# Reshaping a minibinder against a DUF7344 domain

The surface this binder covers is largely helical, mixing aromatic and aliphatic side chains with charged ones. It belongs to a DUF7344 domain-containing protein, and the 73-residue minibinder lies against it with two helices.

Target sequence: MYEGIQGSQQDGHRIDELYEVLAHRRRRFVLYELYERDSHVSVSELVDALFAWEHRAGDEQTTRESIRASLVRSHLPRMERAGIVNYDAEANTVSLAPGESQTKQIRDLAISHARR

Starting binder: PPPFPPPRRRRRRRRRRARRQLNVLVRFFARLARAIVEYGKEHGISPDVVAAWLRRLREPFDEDARIILRAAQ

A model of the two together, with the target as the first chain:
Amino acid sequence: MYEGIQGSQQDGHRIDELYEVLAHRRRRFVLYELYERDSHVSVSELVDALFAWEHRAGDEQTTRESIRASLVRSHLPRMERAGIVNYDAEANTVSLAPGESQTKQIRDLAISHARR
Amino acid sequence: PPPFPPPRRRRRRRRRRARRQLNVLVRFFARLARAIVEYGKEHGISPDVVAAWLRRLREPFDEDARIILRAAQ
């Protein structure tokens, strides 16, 4: 079965994508909030939640505007490309991605199992 | 007398929120770790490789936990 590791190089790349998404604290806080709420969450609700997280963590210079900008311009698109969330930019809502996708099914299944 | 709430009431509120935040973090990591373990079982990934993945994955959550606890002081 260790020979499967060579055949599992694609799985290693998928896990590295997860690590990259989890490398940034704001992306982790988004996931904490989505798992807690188990539903669609508006971007404004995420901004308020992240502000509370960062303010309690001692980042008193953080503003809601800076959080919103980073979420909309960078974090949410990156998390959606990685297959971790569904980001509806027109509705300004976010949810955990379902377990069905052509190129990211493995990661979605792993995250879906964590919820269940 | 100060015109704002007493410091002891603010400190207690900070500690309760920090505990809630830590509980969310622990539940999230536990769910994620379970999913990664199940993924490894389904795909025949060595338990040692899965354990290494989990050790690396845990590092940012340990950092978050330390930050949350420091903020509750």
């Amino acid at each position: 079965m260790y020979e499967g590791i060579q055949g599992s190089q694609q799985d290693g790349h998928r896990i590295d994508e997860l690590y990259e998404v989890l490398a940034h604290r704001r992306r982790r806080f988004v996931l904490y909030e989505l798992y807690e709420r188990d539903s669609h969450v508006s971007v404004s609700e995420l901004v308020d939640a992240l502000f509370a997280w960062e303010h309690r963590a001692g980042d008193e210079q953080t503003t809601r505007e800076s959080i919103r900008a980073s979420l909309v311009r960078s974090h949410l698109p990156r998390m959606e490309r990685a297959g971790i969330v569904n980001y509806d930019a027109e509705a300004n809502t976010v949810s955990l991605a379902p377990g069905e996708s052509q190129t990211k099914q493995i990661r979605d299944l792993a995250i879906s199992h964590a919820r269940r | 007398p100060p015109p704002f709430p007493p410091p002891r009431r603010r400190r207690r509120r900070r500690r309760r929120r920090a505990r809630r935040q830590l509980n969310v973090l622990v539940r999230f990591f536990a769910r994620l770790a379970r999913a990664i373990v199940e993924y490894g079982k389904e795909h025949g990934i060595s338990p040692d490789v899965v354990a290494a993945w989990l050790r690396r994955l845990r590092e940012p959550f340990d950092e978050d936990a330390r930050i949350i606890l420091r903020a509750a002081q």

Every structure and binding outcome here comes from computation, not experiment. Each variant is compared with the baseline, the best design so far. Changed residues are always the binder's, and the residues they contact are the target's.

## W53L

The binder's Trp53 rests on target Ile15 and hydrogen-bonds to Tyr19 through backbone. Keep or toss W53L, binding-wise?

Toss; predicted binding worsens. The binder shifts and leucine only grazes Tyr19, probably lacking the indole's size and hydrogen-bonding ability.

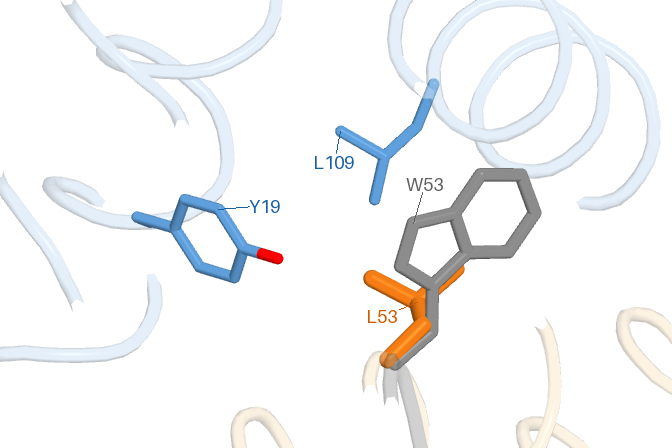
W53L near target Tyr19 and Leu109, with the old side chain gray, the new one orange and target residues blue. These views use one predicted model apiece and draw its polar contacts as dashes; only those that persist from model to model count as bonds in the text.

## R15Y + E42H + D64Q

Arg15 and Glu42 have no lasting target contacts, while Asp64 forms a salt bridge with Arg28 and a hydrogen bond with Tyr32. Does this variant make a better or a worse binder?

A far worse one, by prediction, with no reliable placement on the target. Losing Asp64's charge is the likeliest cause, though it is not tested alone.

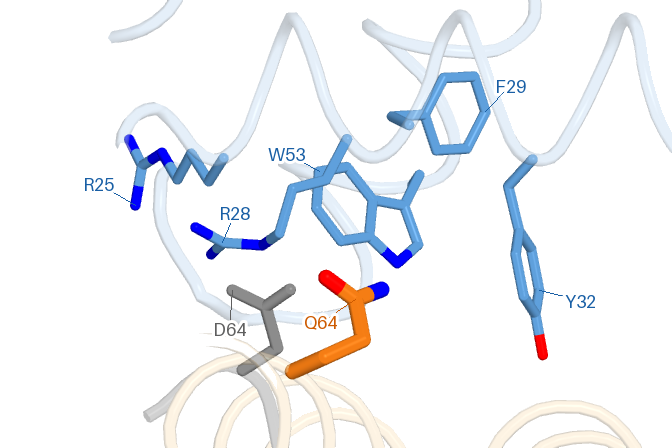
D64Q near target Arg25, Arg28, Phe29, Tyr32 and Trp53.

## R17M + F28K + Y39R + F61W

Arg17 lies against the like-charged target Arg56, Phe28 against Leu31, Tyr32 and Tyr35, and Phe61 against Leu22 and Tyr32. Tyr39 hydrogen-bonds to Asp11. What's the likely effect of replacing them all?

Likely a large loss in binding, and the pose becomes uncertain. Lysine among Phe28's hydrophobic partners could outweigh any relief of repulsion at position 17.

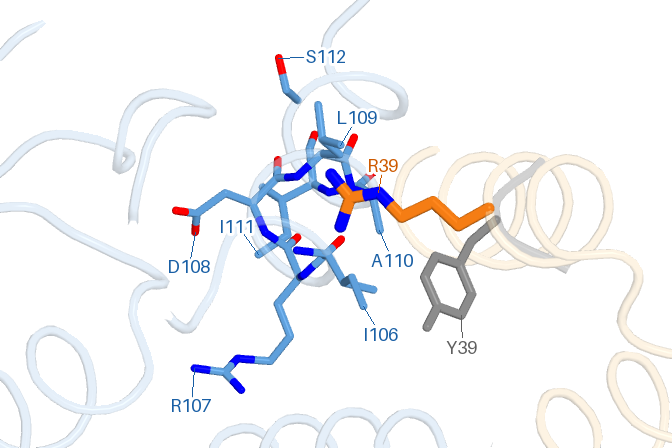
Y39R overlaid on the baseline pose, near target Ile106 through Ser112.

## F28M + L32I + L54Y + L57R

Phe28 sits on Leu31, Tyr32 and Tyr35, Leu32 brushes Leu18 and Leu22, Leu57 meets Tyr19, and Leu54 has no regular partner. Keep or toss these changes?

Either; predicted binding is comparable, so the baseline stays. In a different pose, Met28 contacts Leu22, Leu31 and Tyr32, while Ile32 and Arg57 lie on Tyr19. New packing may offset what is lost.

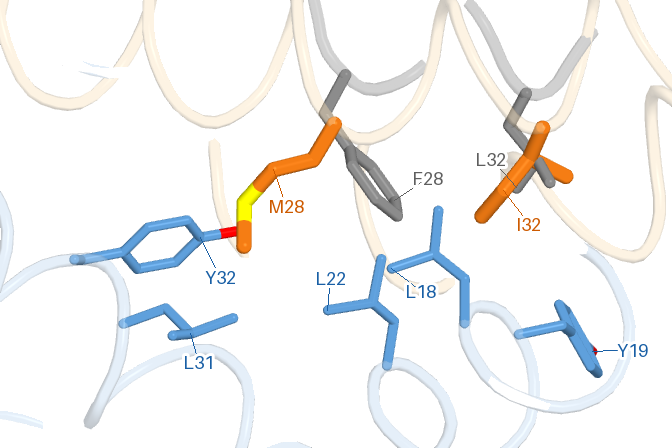
F28M + L32I near target Leu18, Tyr19, Leu22, Leu31 and Tyr32.

## A35Q + F61K + A65V

Ala35 skims Ile111, Phe61 leans on Leu22 and Tyr32, and Ala65 makes no consistent contact. Is the binder better or worse with these changes?

Much worse in the model, which finds no convincing arrangement. Putting a charge where Phe61 covers hydrophobic surface is a plausible cause.

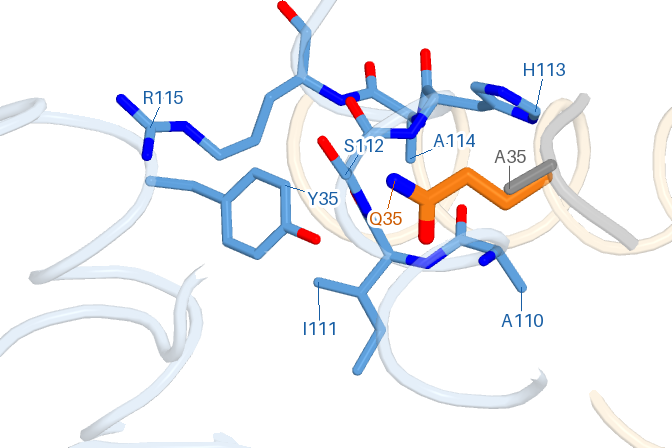
A35Q overlaid on the baseline pose, near target Tyr35 and Ala110 through Arg115.

## L25K + Y39E + F61M

Leu25 touches Tyr32, Tyr39 bonds to Asp11, and Phe61 covers Leu22 and Tyr32. What should we expect from this variant?

A large predicted loss. The binder moves: Lys25 still meets Tyr32, Glu39 pairs with Arg107 and Asp64 gains Phe29, but Met61 has no stable partner and Leu57 leaves Tyr19. The new salt bridge apparently cannot repay the lost packing.

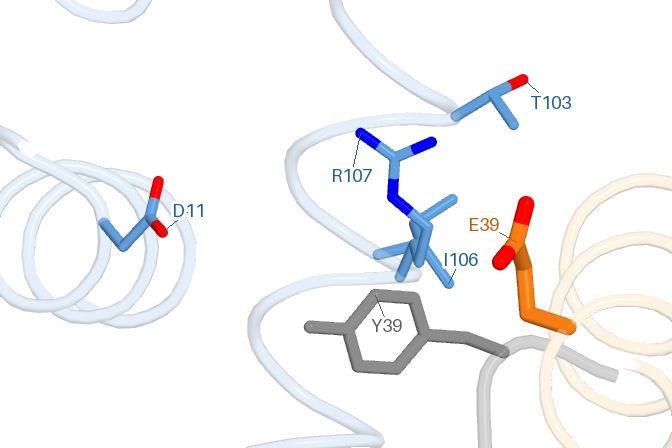
Y39E near target Asp11, Thr103, Ile106 and Arg107.

## A35I + Y39F + D64L

Ala35 grazes Ile111, while Tyr39 makes a polar contact with Asp11, and Asp64 with Arg28 and Tyr32. Keep or toss the hydrophobic replacements?

Toss; modelled binding falls sharply, leaving no dependable pose. Phenylalanine lacks the hydroxyl and leucine the carboxylate, so both sets of polar contacts are presumably forfeited.

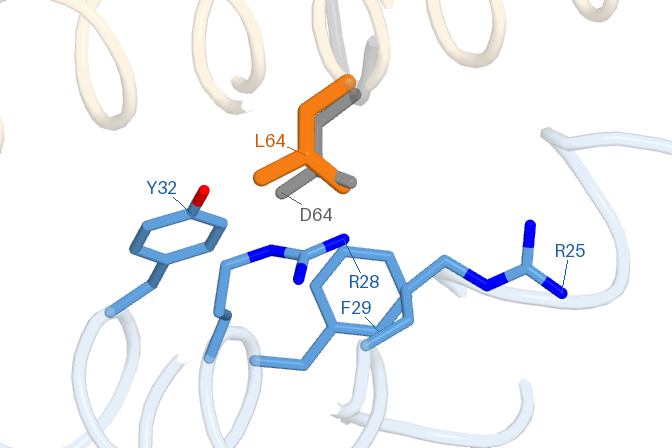
D64L overlaid on the baseline pose, near target Arg25, Arg28, Phe29 and Tyr32.

## I67E

Ile67, in the second helix, rests on target Ala57. Does glutamate there make a better or a worse binder?

A better binder by prediction, and the new baseline. Glu67 forms a salt bridge with Arg25, which probably outweighs Ala71 losing target Arg56 as the pose adjusts. A nonpolar contact can be worth trading when an opposite charge is within reach.

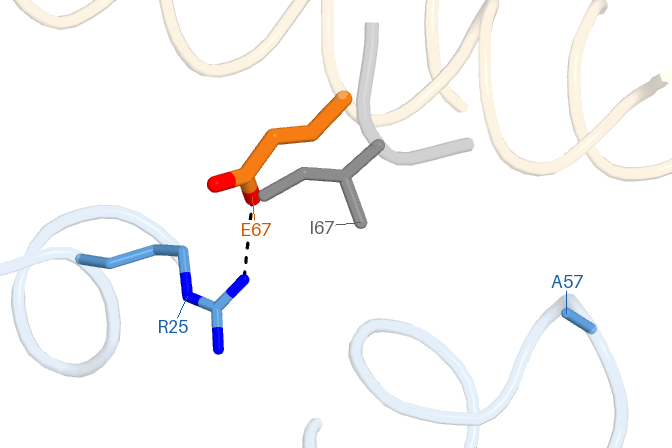
I67E near target Arg25 and Ala57.

## V24W + L25F + D64L + I68M

Val24 touches Tyr32 and Glu36, Leu25 touches Tyr32, Asp64 bonds to Arg28 and Tyr32, and Ile68 meets target Trp53. What's the likely effect?

Likely a steep loss in binding, with no trustworthy docking. Larger rings may crowd Tyr32, but the missing Asp64 carboxylate could also explain it.

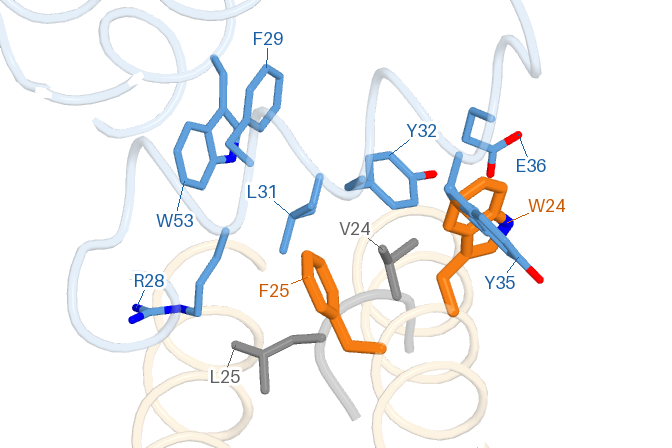
V24W + L25F near target Arg28, Phe29, Leu31, Tyr32, Tyr35, Glu36 and Trp53.

## V49H

Val49, in the second helix, has no persistent target contact. Keep or toss V49H?

Either; computed binding hardly changes, and the baseline stands. Ala71 regains target Arg56, but histidine finds no partner, which probably explains the indifference.

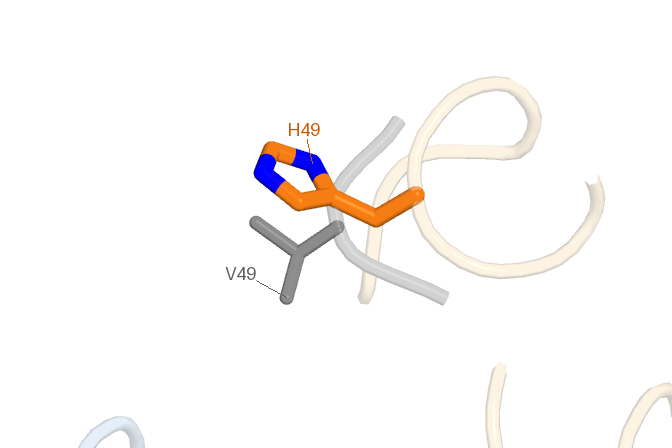
V49H, with no target residue close enough to draw.

## Q21W + H43F + D64N

Gln21 lies on target Trp53, His43 brushes Asp11, and Asp64 engages Arg28 and Tyr32. Could you assess whether this variant is better or worse?

Far worse, as predicted; its position on the target is unresolved. Asparagine keeps aspartate's shape without its charge, again pointing to the Arg28 salt bridge, although the new rings may contribute.

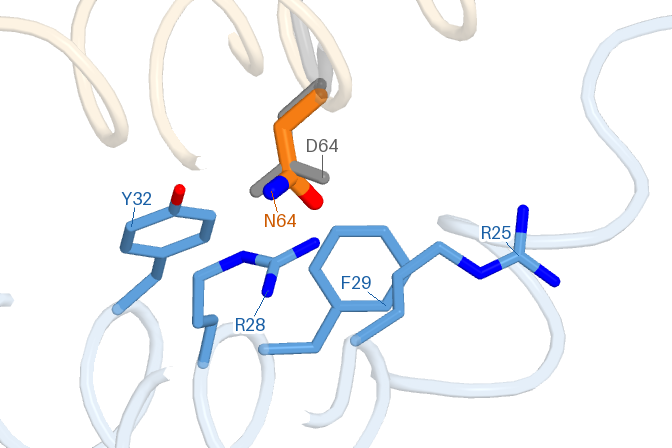
D64N overlaid on the baseline pose, near target Arg25, Arg28, Phe29 and Tyr32.

## V24T + L25I + R31M

In the first helix, Val24 meets Tyr32 and Glu36, Leu25 meets Tyr32, and Arg31 lies along target Tyr35. What's the likely effect of these changes?

Likely a gain in binding, so this becomes the baseline. The pose shifts and those contacts survive, while Thr24 adds a hydrogen bond to Glu36 and Met31 reaches Ala110. Threonine offers a hydroxyl in a valine-like shape, and methionine extends nonpolar packing; either could help.

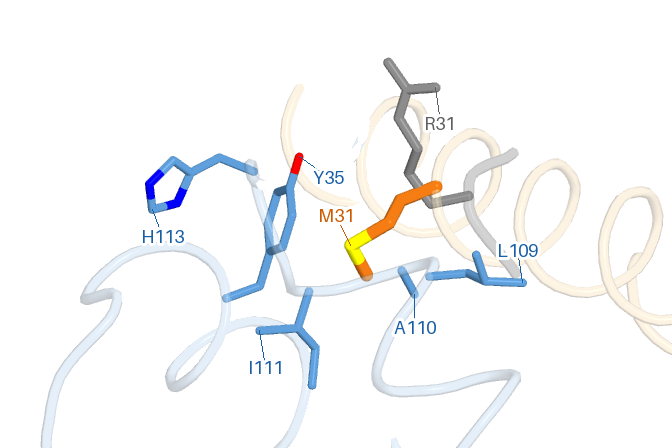
R31M near target Tyr35, Leu109, Ala110, Ile111 and His113.

## G44Y

Gly44 sits in the loop between the helices, without a regular target partner. Keep or toss G44Y?

Either; expected binding is about level, so glycine stays. The binder shifts, but the ring makes no lasting contact and seems to add nothing.

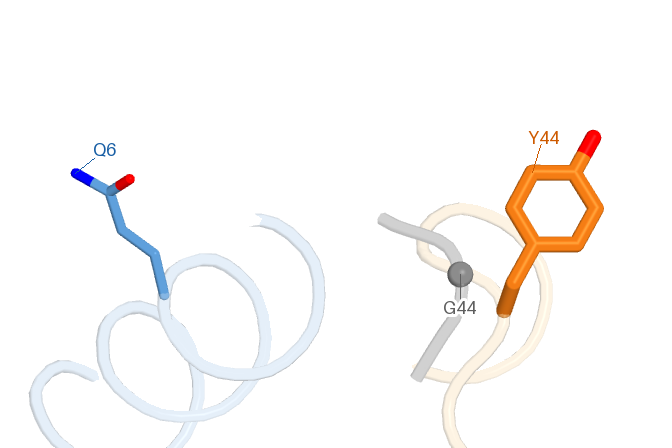
G44Y near target Gln6.

## F28M

Phe28 nestles against target Leu31, Tyr32 and Tyr35. Does methionine alone make a better or a worse binder?

A worse one, by prediction. Met28 keeps the same partners, but the pose moves and Phe61 loses contact with target Arg28. A rigid ring probably fits here better; the earlier variant that tolerated methionine had other changes and a different pose.

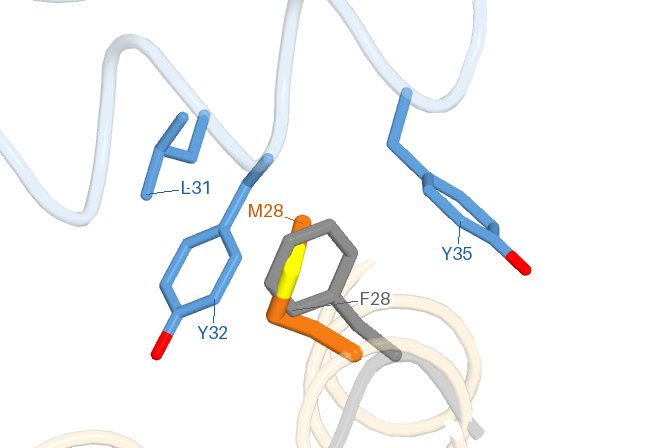
F28M near target Leu31, Tyr32 and Tyr35.

## T24M + I25L + R27W + D64N

Thr24 hydrogen-bonds to Glu36, Thr24 and Ile25 touch Tyr32, Arg27 lies on target Tyr35, and Asp64 holds Arg28 and Tyr32. What is likely to happen?

Predicted binding drops steeply, and no credible pose emerges. Removing both Thr24's hydroxyl and Asp64's charge may leave too little polar anchoring.

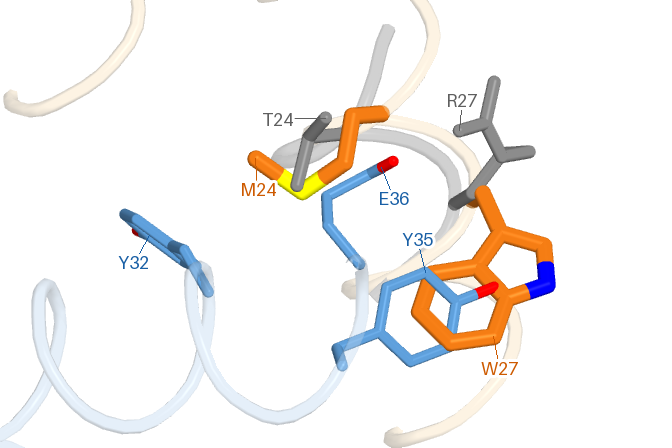
T24M + R27W overlaid on the baseline pose, near target Tyr32, Tyr35 and Glu36.

## F28L + I36M + H43Y + R56P

Phe28 contacts Leu31, Tyr32 and Tyr35; Ile36 skims Leu18 and Ile106; His43 skims Asp11, Gln102 and Gln105. The binder's Arg56 pairs with Asp16 and rests on Tyr19. Keep or toss?

Toss; modelled binding worsens. Leu28 keeps its neighbors and Thr24 gains target Tyr35 in a shifted pose, but the Asp16 salt bridge goes, Tyr43 loses touch, Ile45 leaves Asp11 and Phe61 leaves Arg28. Losing the Phe28 ring may matter, as may proline straining the second helix.

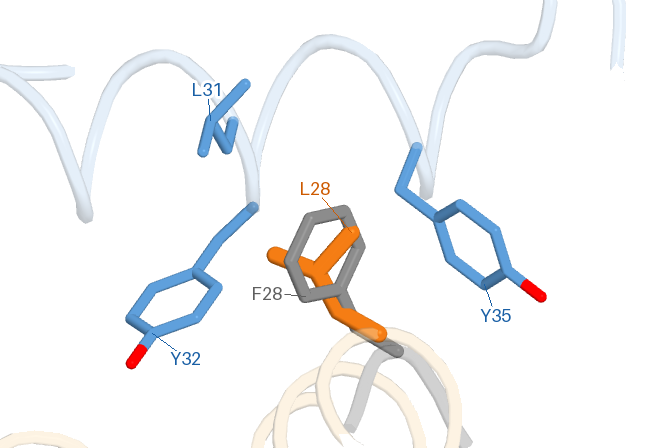
F28L near target Leu31, Tyr32 and Tyr35.

## Q21E + A35Y + I36V + P60L

Gln21 touches target Trp53 and hydrogen-bonds to target Arg56. Ala35 meets Ile106, Leu109 and Ala110, Ile36 grazes Leu18 and Ile106, and Pro60 rests on Arg28. Is the result a better or a worse binder?

A better binder in the prediction, and it becomes the baseline. Glu21 makes a salt bridge with target Arg56. The binder's Tyr35 reaches Ile15, Leu18 and Gln105, Val36 meets Ile15, and Leu60 adds Leu22. As the pose shifts, binder Phe29 gains Tyr32 and Leu32 settles on Leu18 and Leu22.

Broader hydrophobic coverage and the new charge pair probably outweigh the losses: Ile45's contact with Asp11, binder Arg56's bridge to Asp16, and Tyr39's bond to the Asp11 side chain. No single change can take the credit.

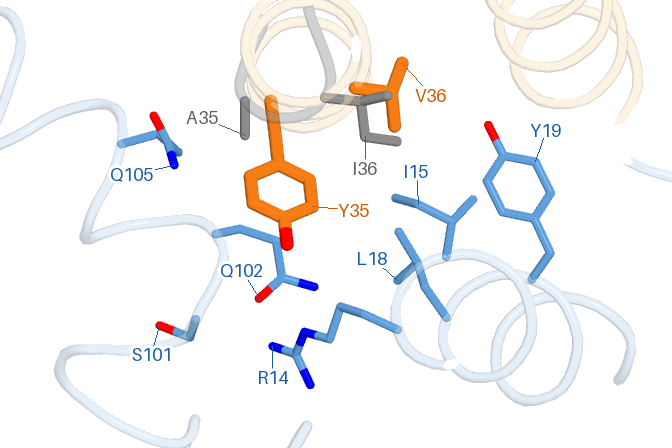
A35Y + I36V near target Arg14, Ile15, Leu18, Tyr19, Ser101, Gln102 and Gln105.

## Y39S + L60P + D64Y

Tyr39 now bonds to Asp11's backbone and lies against Asp11, Arg14 and Ile15. Leu60 covers Leu22 and Arg28, and Asp64 engages Arg28, Phe29 and Tyr32. What's the likely effect?

Likely a large loss in binding, with no reliable placement. Smaller side chains at 39 and 60 presumably surrender packing, while tyrosine cannot supply Asp64's charge.

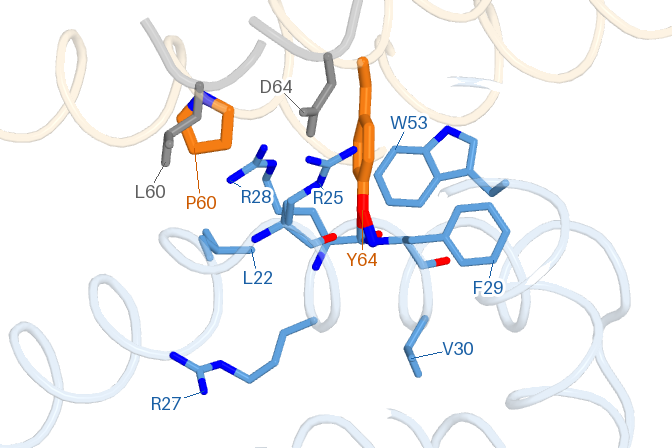
D64Y + L60P near target Leu22, Arg25, Arg27, Arg28, Phe29, Val30 and Trp53.

## The design overall

The best design carries I67E, V24T + L25I + R31M, and Q21E + A35Y + I36V + P60L. It is predicted to bind far better than the start, with a confidently modelled interface.

Final binder: PPPFPPPRRRRRRRRRRARRELNTIVRFFAMLARYVVEYGKEHGISPDVVAAWLRRLRELFDEDAREILRAAQ

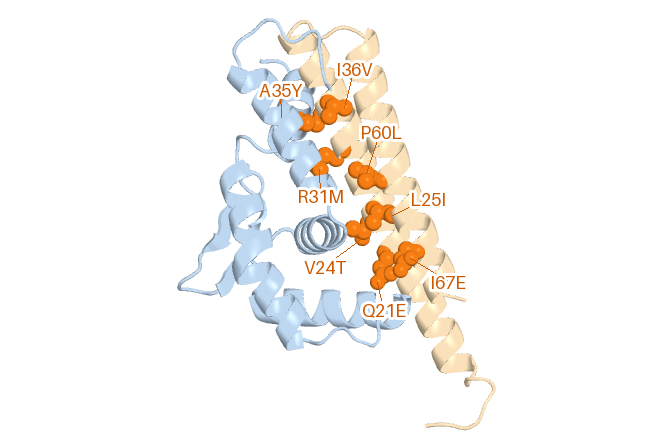
The final complex, with the target pale blue, the binder pale orange and side chains that differ from the start as orange spheres.

## What this target wants

The predictions favor hydrophobic packing bordered by matched charges. Single changes support the binder's Phe28 against target Leu31, Tyr32 and Tyr35, and its Trp53 against Ile15 and Tyr19. Combined changes suggest aromatic or aliphatic side chains at binder positions 35, 36 and 60 to cover target Ile15, Leu18 and Leu22, and nonpolar ones at 25 and 31 against Tyr32 and Tyr35.

The target's arginines appear to want acids: Glu67 for Arg25, Asp64 for Arg28 and Glu21 for Arg56. Threonine at binder position 24 suits target Glu36.

The predictions discourage shrinking the binder's Phe28 or Trp53 and replacing its Asp64, Tyr39 or Phe61. Every variant altering one of those last three fares far worse, though always alongside other changes. Larger side chains at binder positions 44 and 49 bring no predicted gain.